Designing a minibinder against a MarR family transcriptional regulator

The target is a MarR family transcriptional regulator from Desulfuromonadia.

Target sequence: MREKEQIPEVIDNFRRMFQAVGMLARAIEKETELTGPQLWAVKLLAQGAPMRVSELARQMYLKPATVVGIVDRLEMKELVTRRRSSKDRRAVDLELTALGKDLAGRSPEVAQVMLVEGLAALSDEEFRAAAEGLRQVVRILGADKIVPQPLHR

Starting binder sequence: SIDDLDEEVQELSEELFELIAEAKEQVDEDDEDAENFLAMAELFMFFLADLAPEAREEGDPEGMRAIIKQLRRAIKILKEFLEDAEDQ

Predicted structure:
Amino acid sequence: MREKEQIPEVIDNFRRMFQAVGMLARAIEKETELTGPQLWAVKLLAQGAPMRVSELARQMYLKPATVVGIVDRLEMKELVTRRRSSKDRRAVDLELTALGKDLAGRSPEVAQVMLVEGLAALSDEEFRAAAEGLRQVVRILGADKIVPQPLHR
Amino acid sequence: SIDDLDEEVQELSEELFELIAEAKEQVDEDDEDAENFLAMAELFMFFLADLAPEAREEGDPEGMRAIIKQLRRAIKILKEFLEDAEDQ
Repeated sequence: MREKEQIPEVIDNFRRMFQAVGMLARAIEKETELTGPQLWAVKLLAQGAPMRVSELARQMYLKPATVVGIVDRLEMKELVTRRRSSKDRRAVDLELTALGKDLAGRSPEVAQVMLVEGLAALSDEEFRAAAEGLRQVVRILGADKIVPQPLHR
Repeated sequence: SIDDLDEEVQELSEELFELIAEAKEQVDEDDEDAENFLAMAELFMFFLADLAPEAREEGDPEGMRAIIKQLRRAIKILKEFLEDAEDQ
């Protein structure tokens, strides 16, 4: 039986979810000693390196000058290297180091791993209930027009 | 045009990035609620940036405008946050 008093509890759970996402992000930033933008750049390079700074900036929707600063910090921490293209001397390719690849494999998926393991532990009935609830929330927020990226690309 | 919308996404994302960076400099590191909020705002900004290329590739101006609307809301919230935390 659904009652109006239960709506505030659902809203509180949403706030808990958002708060948990922020806490996980901060924990990763503390553990790696990287800022959010630096972690995001590492994730994108793990998916698409070798990559030009201009392409990284386009994917981040930031200006190249801003992204150069991010890359400089990553290079200082030995997570990223710059290499000049033999074909075009002005072209510089970005690549992850071995340390950068290791960090990328651990950091961007912590919340996803927690969700996948938790969902796998649910009964079929519990899973369907959770999936339906999330679908309805997506519609209520008007997010159903957003096309997410596939999980493993 | 879709190109105009894409350029607006970049401009708003850059502004939000700068506002978050400024807010992080003003927040006490002991204020866990503020720090969590700013980390979440950063993730939200990057989430929107991850969605924008798909909306552009599909020629979906409504999707792009939805992203722009969310970026503008986030910027407004961050500006109000900075005003409330104004210098002594």

Every structure here, and every verdict on whether an edit strengthens, weakens or maintains binding, is computed rather than measured.

Mutant 1. What happens when the binder's glutamate 32 is changed to tyrosine? Glu32, in the second helix, only grazes the target's Arg26. Result: The edit is predicted to destabilize the complex, so the starting design remains the incumbent. Tyr32 finds no lasting contact. Losing a negative charge near the arginine may matter, though so faint a contact explains little.

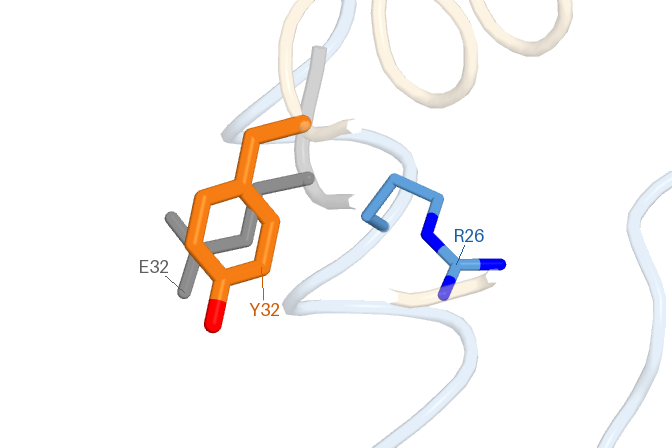
Glutamate 32 to tyrosine beside the target's Arg26, with the old side chain gray, the new one orange and target residues blue. In every panel, a dashed line is a polar contact in that particular model; the text counts only contacts that most of the models share.

Mutant 2. How does the binder respond to glutamate 29 to alanine? This loop residue also brushes the target's Arg26. Result: Predicted binding is essentially unchanged, and the incumbent stays. Ala29 makes no steady contact, while the backbone of binder Asp33 gains a hydrogen bond to target Gln19. The glutamate seems dispensable.

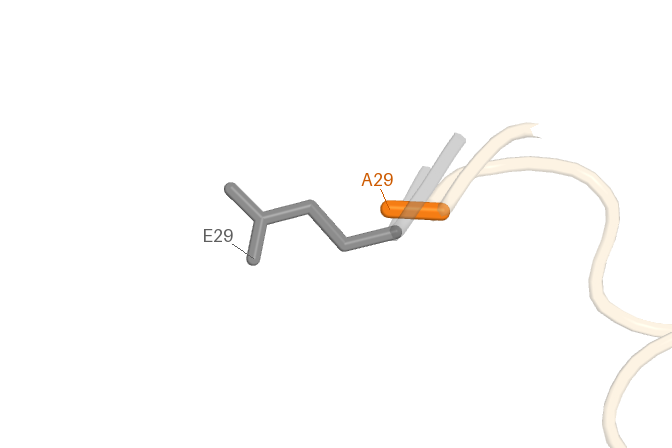
Glutamate 29 to alanine, with no target residue near enough to draw.

Mutant 3. What about glutamate 14 to proline, in the binder's first helix? Glu14 lies against the target's Lys63 and hydrogen-bonds to its backbone and to Thr66. Result: This is expected to hurt badly and is dropped. The mutant cannot be placed reliably on the target. Proline cannot make those side-chain bonds and tends to distort helices, and either could be responsible.

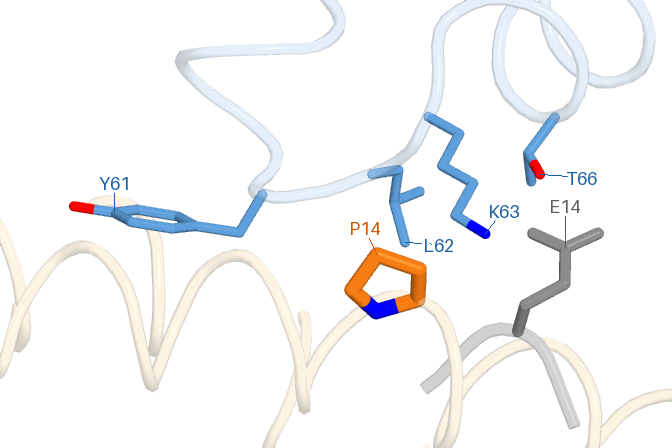
Glutamate 14 to proline, with target Tyr61, Leu62, Lys63 and Thr66.

Mutant 4. What follows from glutamate 58 to alanine? In the binder's second helix, Glu58 has only a glancing contact with target Val147. Result: The edit is expected neither to help nor to hurt, and is not kept. Ala58 has no steady partner, and binder Arg56 comes near the like-charged target Arg58. Position 58 of the binder appears peripheral.

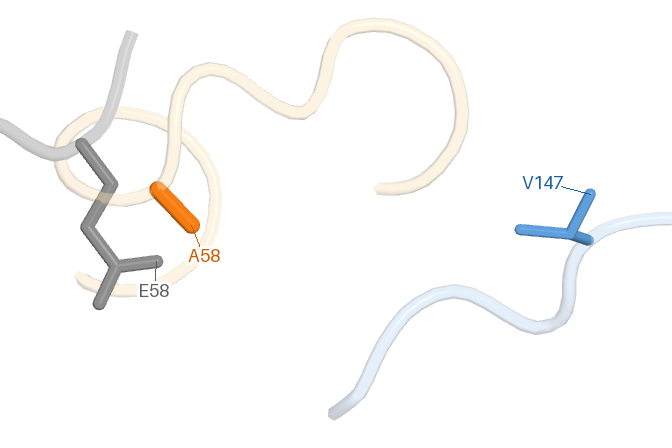
Glutamate 58 to alanine, with target Val147.

Mutant 5. How does glutamate 42 to aspartate fare? The binder's Glu42 rests on target Pro37, close to the negative charge of target Glu29. Result: The predicted stability holds level, so the incumbent stands. Asp42 touches Gly36 as well as Pro37, but remains near Glu29. Binder Glu35 gains a salt bridge to target Arg26 and Ala39 reaches Ala25, while binder Asn36 loses its bond to Arg26 and Met40 leaves Phe18. These exchanges may cancel.

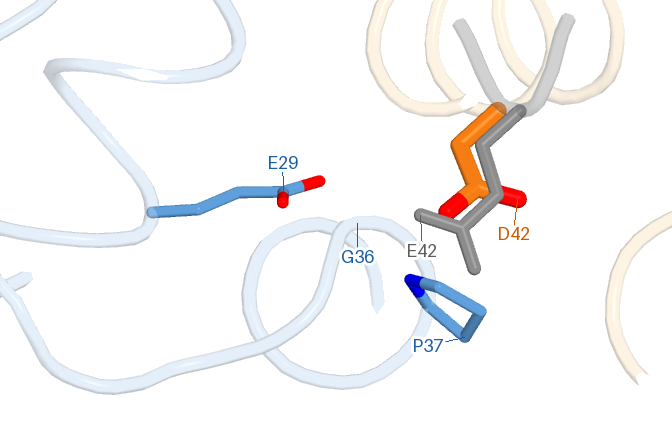
Glutamate 42 to aspartate, with target Glu29, Gly36 and Pro37.

Mutant 6. What does asparagine 36 to tyrosine do? Asn36, in the binder's second helix, sits against target Gly22 and Met23 and hydrogen-bonds to Arg26. Result: The edit is predicted to destabilize the complex severely and is discarded. No trustworthy binding arrangement emerges. A small amide probably fits this closely approached stretch of target helix in a way that a large ring cannot.

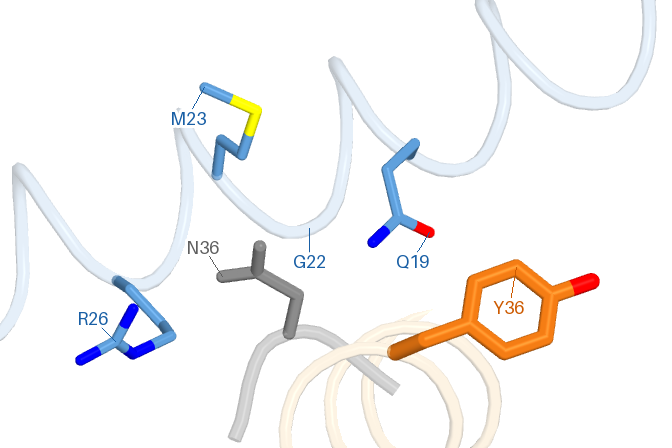
Asparagine 36 to tyrosine, laid onto the earlier design's pose, with target Gln19, Gly22, Met23 and Arg26.

Mutant 7. What happens with glutamate 14 to glutamine? The binder's Glu14, again, leans on target Lys63 and bonds to its backbone and to Thr66. Result: This is predicted to stabilize the complex, and the mutant becomes the incumbent. Gln14 keeps the same contacts, so they do not explain the gain. A neutral amide can both donate and accept hydrogen bonds, and may be less costly to bury than a carboxylate.

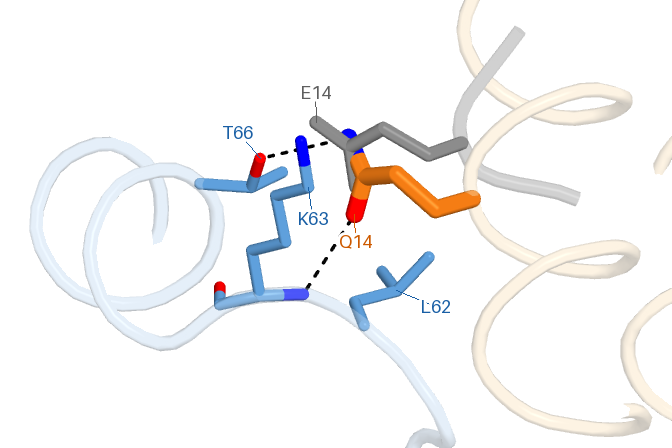
Glutamate 14 to glutamine, with target Leu62, Lys63 and Thr66.

Mutant 8. And asparagine 36 to glycine? In the incumbent, binder Asn36 hydrogen-bonds to target Gln19 and Arg26 and nestles against Gln19, Gly22 and Met23. Result: The edit is expected to hurt greatly and is rejected. The binder shifts, and Gly36 merely skims target Phe18 and Gly22. With tyrosine also faring poorly, the site seems to need asparagine's particular size and hydrogen bonding.

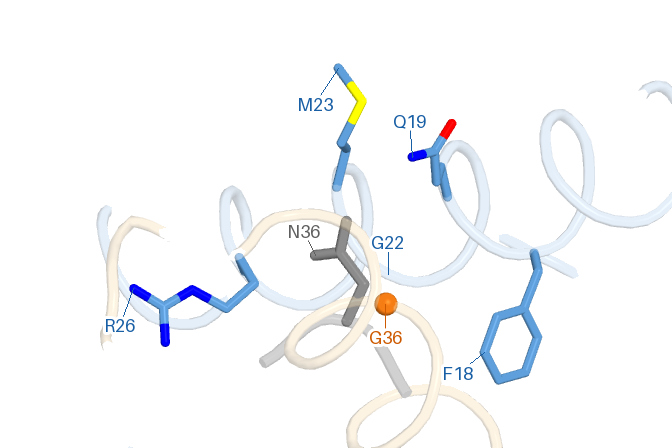
Asparagine 36 to glycine, with target Phe18, Gln19, Gly22, Met23 and Arg26.

Mutant 9. What comes of glutamate 35 to tryptophan? The binder's Glu35 lies along target Arg26. Result: The prediction hardly moves, and the incumbent remains. Trp35 also lies against Arg26, while binder Asn36 loses its bond to that arginine and Ala39 loses touch with target Gly22. The position apparently has room for a ring but draws no net benefit from it.

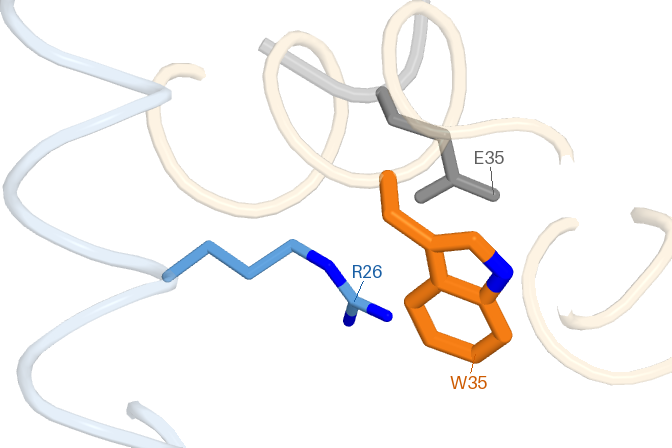
Glutamate 35 to tryptophan, with target Arg26.

Mutant 10. How about valine 9 to isoleucine? Val9, in the binder's first helix, presses against target Tyr61. Result: Binding is predicted to be preserved, and the edit is not adopted. Ile9 meets the same tyrosine, so either branched hydrophobic side chain seems to serve.

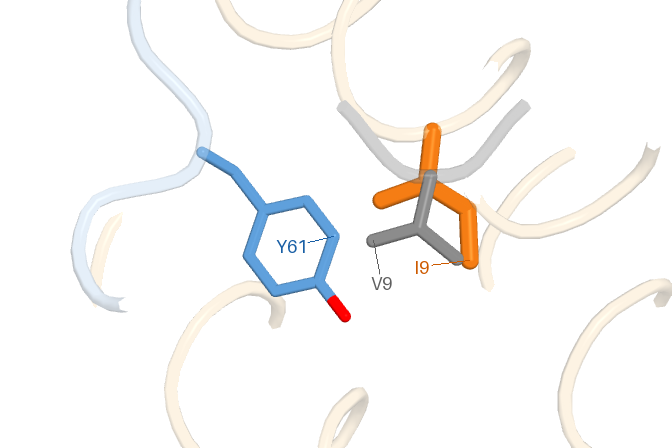
Valine 9 to isoleucine, with target Tyr61.

Mutant 11. What is the effect of glutamine 14 to phenylalanine? The binder's Gln14 touches target Lys63 and hydrogen-bonds to its backbone and to Thr66. Result: Strong destabilization is predicted, and Gln14 stays. The mutant has no dependable placement on the target. Glutamate and glutamine can make these bonds, whereas proline and phenylalanine cannot, which suggests that the bonds anchor the first helix.

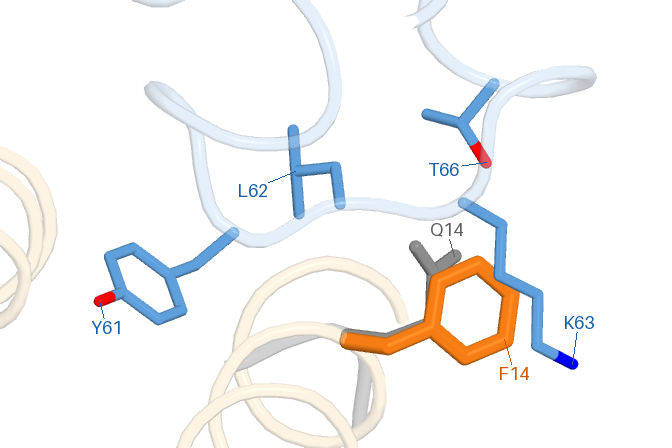
Glutamine 14 to phenylalanine, laid onto the earlier design's pose, with target Tyr61, Leu62, Lys63 and Thr66.

Mutant 12. What does alanine 52 to arginine bring? Ala52, in the binder's second helix, sits against target Tyr61. Result: This is expected to hurt, so the incumbent holds. Arg52 still touches Tyr61, but binder Pro53 no longer does. The long side chain may crowd the space around the ring.

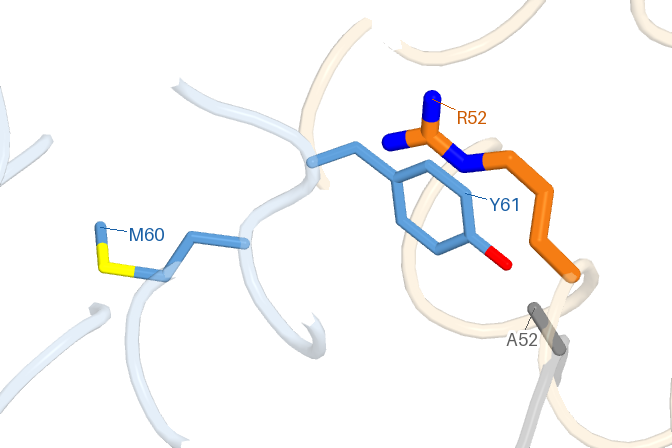
Alanine 52 to arginine, with target Met60 and Tyr61.

Mutant 13. And alanine 52 to phenylalanine? The binder residue being replaced is again the small neighbor of target Tyr61. Result: The complex is predicted to be destabilized, and Ala52 is retained. Phe52 meets Tyr61, but binder Asp6 loses its packing there. A charged and an aromatic replacement each cost another residue's contact, pointing to size as the likely problem.

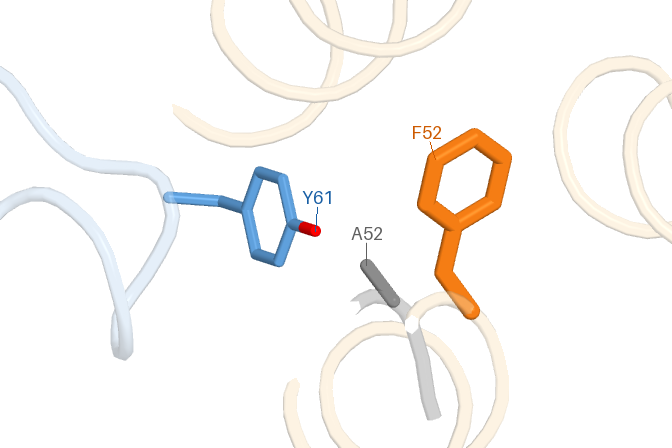
Alanine 52 to phenylalanine, with target Tyr61.

Mutant 14. How does alanine 39 to proline play out? Within the binder's second helix, Ala39 fits against target Gly22 and Arg26. Result: The edit is expected to hurt and is set aside. Pro39 touches Ala25 and Arg26, leaving Gly22. Binder Asp33 gains a hydrogen bond to target Gln19 and Glu35 a salt bridge to Arg26, but strain from a proline inside the helix may outweigh them.

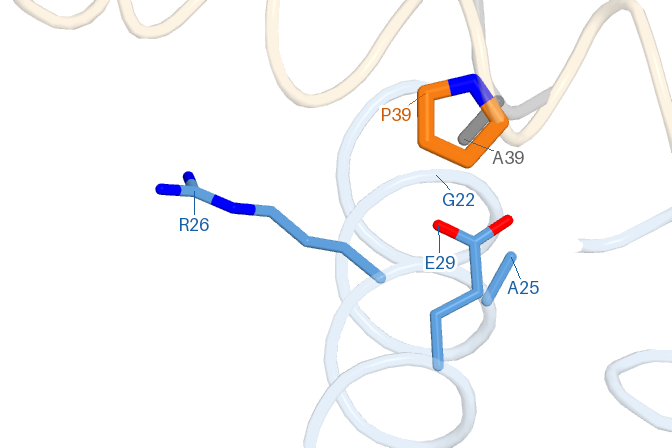
Alanine 39 to proline, with target Gly22, Ala25, Arg26 and Glu29.

Mutant 15. What happens with methionine 40 to leucine? The binder's Met40 covers target Phe18 and Val21. Result: No real change is predicted, and the incumbent carries on. Leu40 reaches the same residues, so this hydrophobic patch seems to accept either nonpolar side chain.

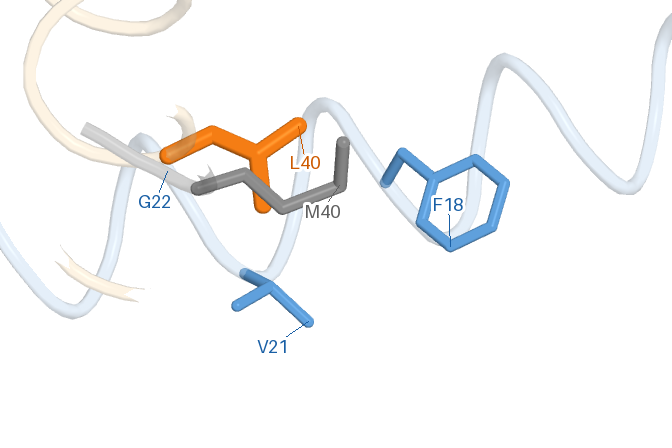
Methionine 40 to leucine, with target Phe18, Val21 and Gly22.

Mutant 16. What about glutamate 32 to proline? In the incumbent, binder Glu32 lightly touches target Gln19 and Arg26. Result: This is predicted to destabilize the complex and is not carried forward. Pro32 still grazes Arg26, and binder Glu35 gains a salt bridge to it. The contacts do not account for the loss, although both proline and tyrosine remove a negative charge near the arginine.

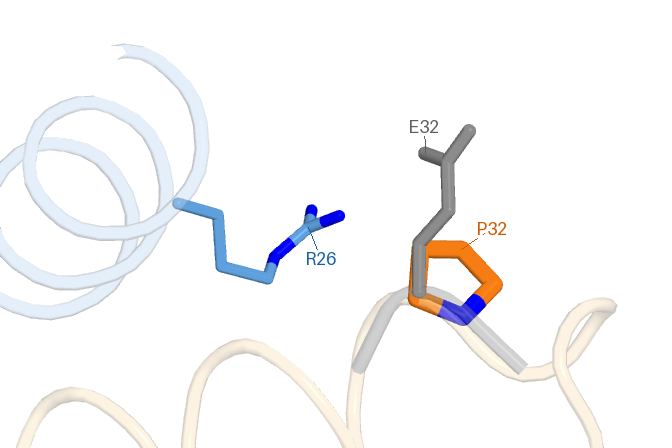
Glutamate 32 to proline, with target Arg26.

Mutant 17. What follows from proline 53 to asparagine? Pro53, in the binder's second helix, rests on target Tyr61. Result: The edit is expected to help, and this mutant takes over as the incumbent. Asn53 keeps Tyr61, adds packing against target Gln59, and hydrogen-bonds to Arg58 and the Gln59 backbone. The amide probably pays off by reaching polar groups that proline's ring cannot bond to, and removing proline may also ease the helix.

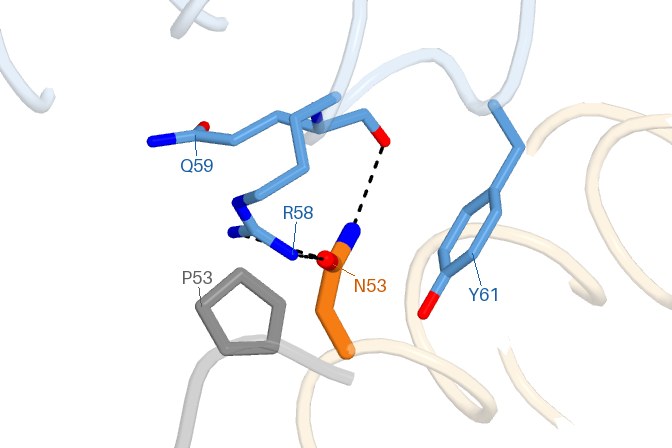
Proline 53 to asparagine, with target Arg58, Gln59 and Tyr61.

Mutant 18. What does glutamate 35 to glycine do? Binder Glu35 still lies against target Arg26. Result: Predicted binding stays about level, and the incumbent is kept. Gly35 hardly reaches Arg26, but the backbone of binder Glu32 gains a hydrogen bond to it. Since tryptophan is tolerated too, this side chain seems to matter little.

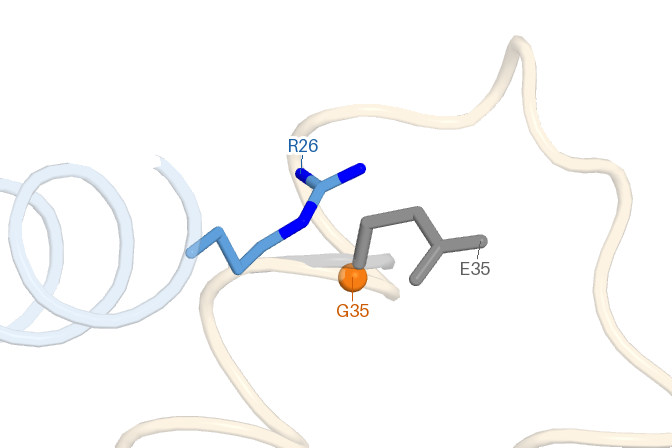
Glutamate 35 to glycine, with target Arg26.

The best design overall is mutant 17, which carries glutamate 14 to glutamine and proline 53 to asparagine. Its interface is modelled with confidence, and it is predicted to bind far better than the starting design.

Final binder sequence: SIDDLDEEVQELSQELFELIAEAKEQVDEDDEDAENFLAMAELFMFFLADLANEAREEGDPEGMRAIIKQLRRAIKILKEFLEDAEDQ

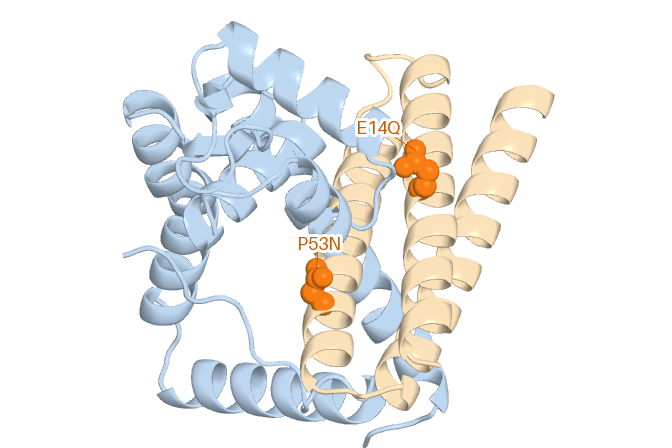
The final complex, with the target pale blue, the binder pale orange and the side chains that differ from the start as orange spheres.

What, then, does this target want from a binder? The predictions favor amides at three binder positions: Gln14 for the target's Lys63 backbone and Thr66, Asn36 for Gln19 and Arg26, and Asn53 for Arg58 and the Gln59 backbone. Around target Tyr61, they favor a small residue at binder position 52 and accept valine or isoleucine at 9. Methionine or leucine at 40 suits the target's Phe18 and Val21. Binder Phe17, Leu43 and Phe46 add modelled hydrophobic contact with target Pro37, Ala25 and Trp40, respectively, but are untested.

Binder positions 29, 35 and 58 tolerate the edits tried, as does 42 with either acid, while 32 does best as glutamate despite its faint contacts. The predictions argue against proline at 14, 32 or 39, aromatic rings at 14, 32 or 36, bulk at 52, and glycine at 36.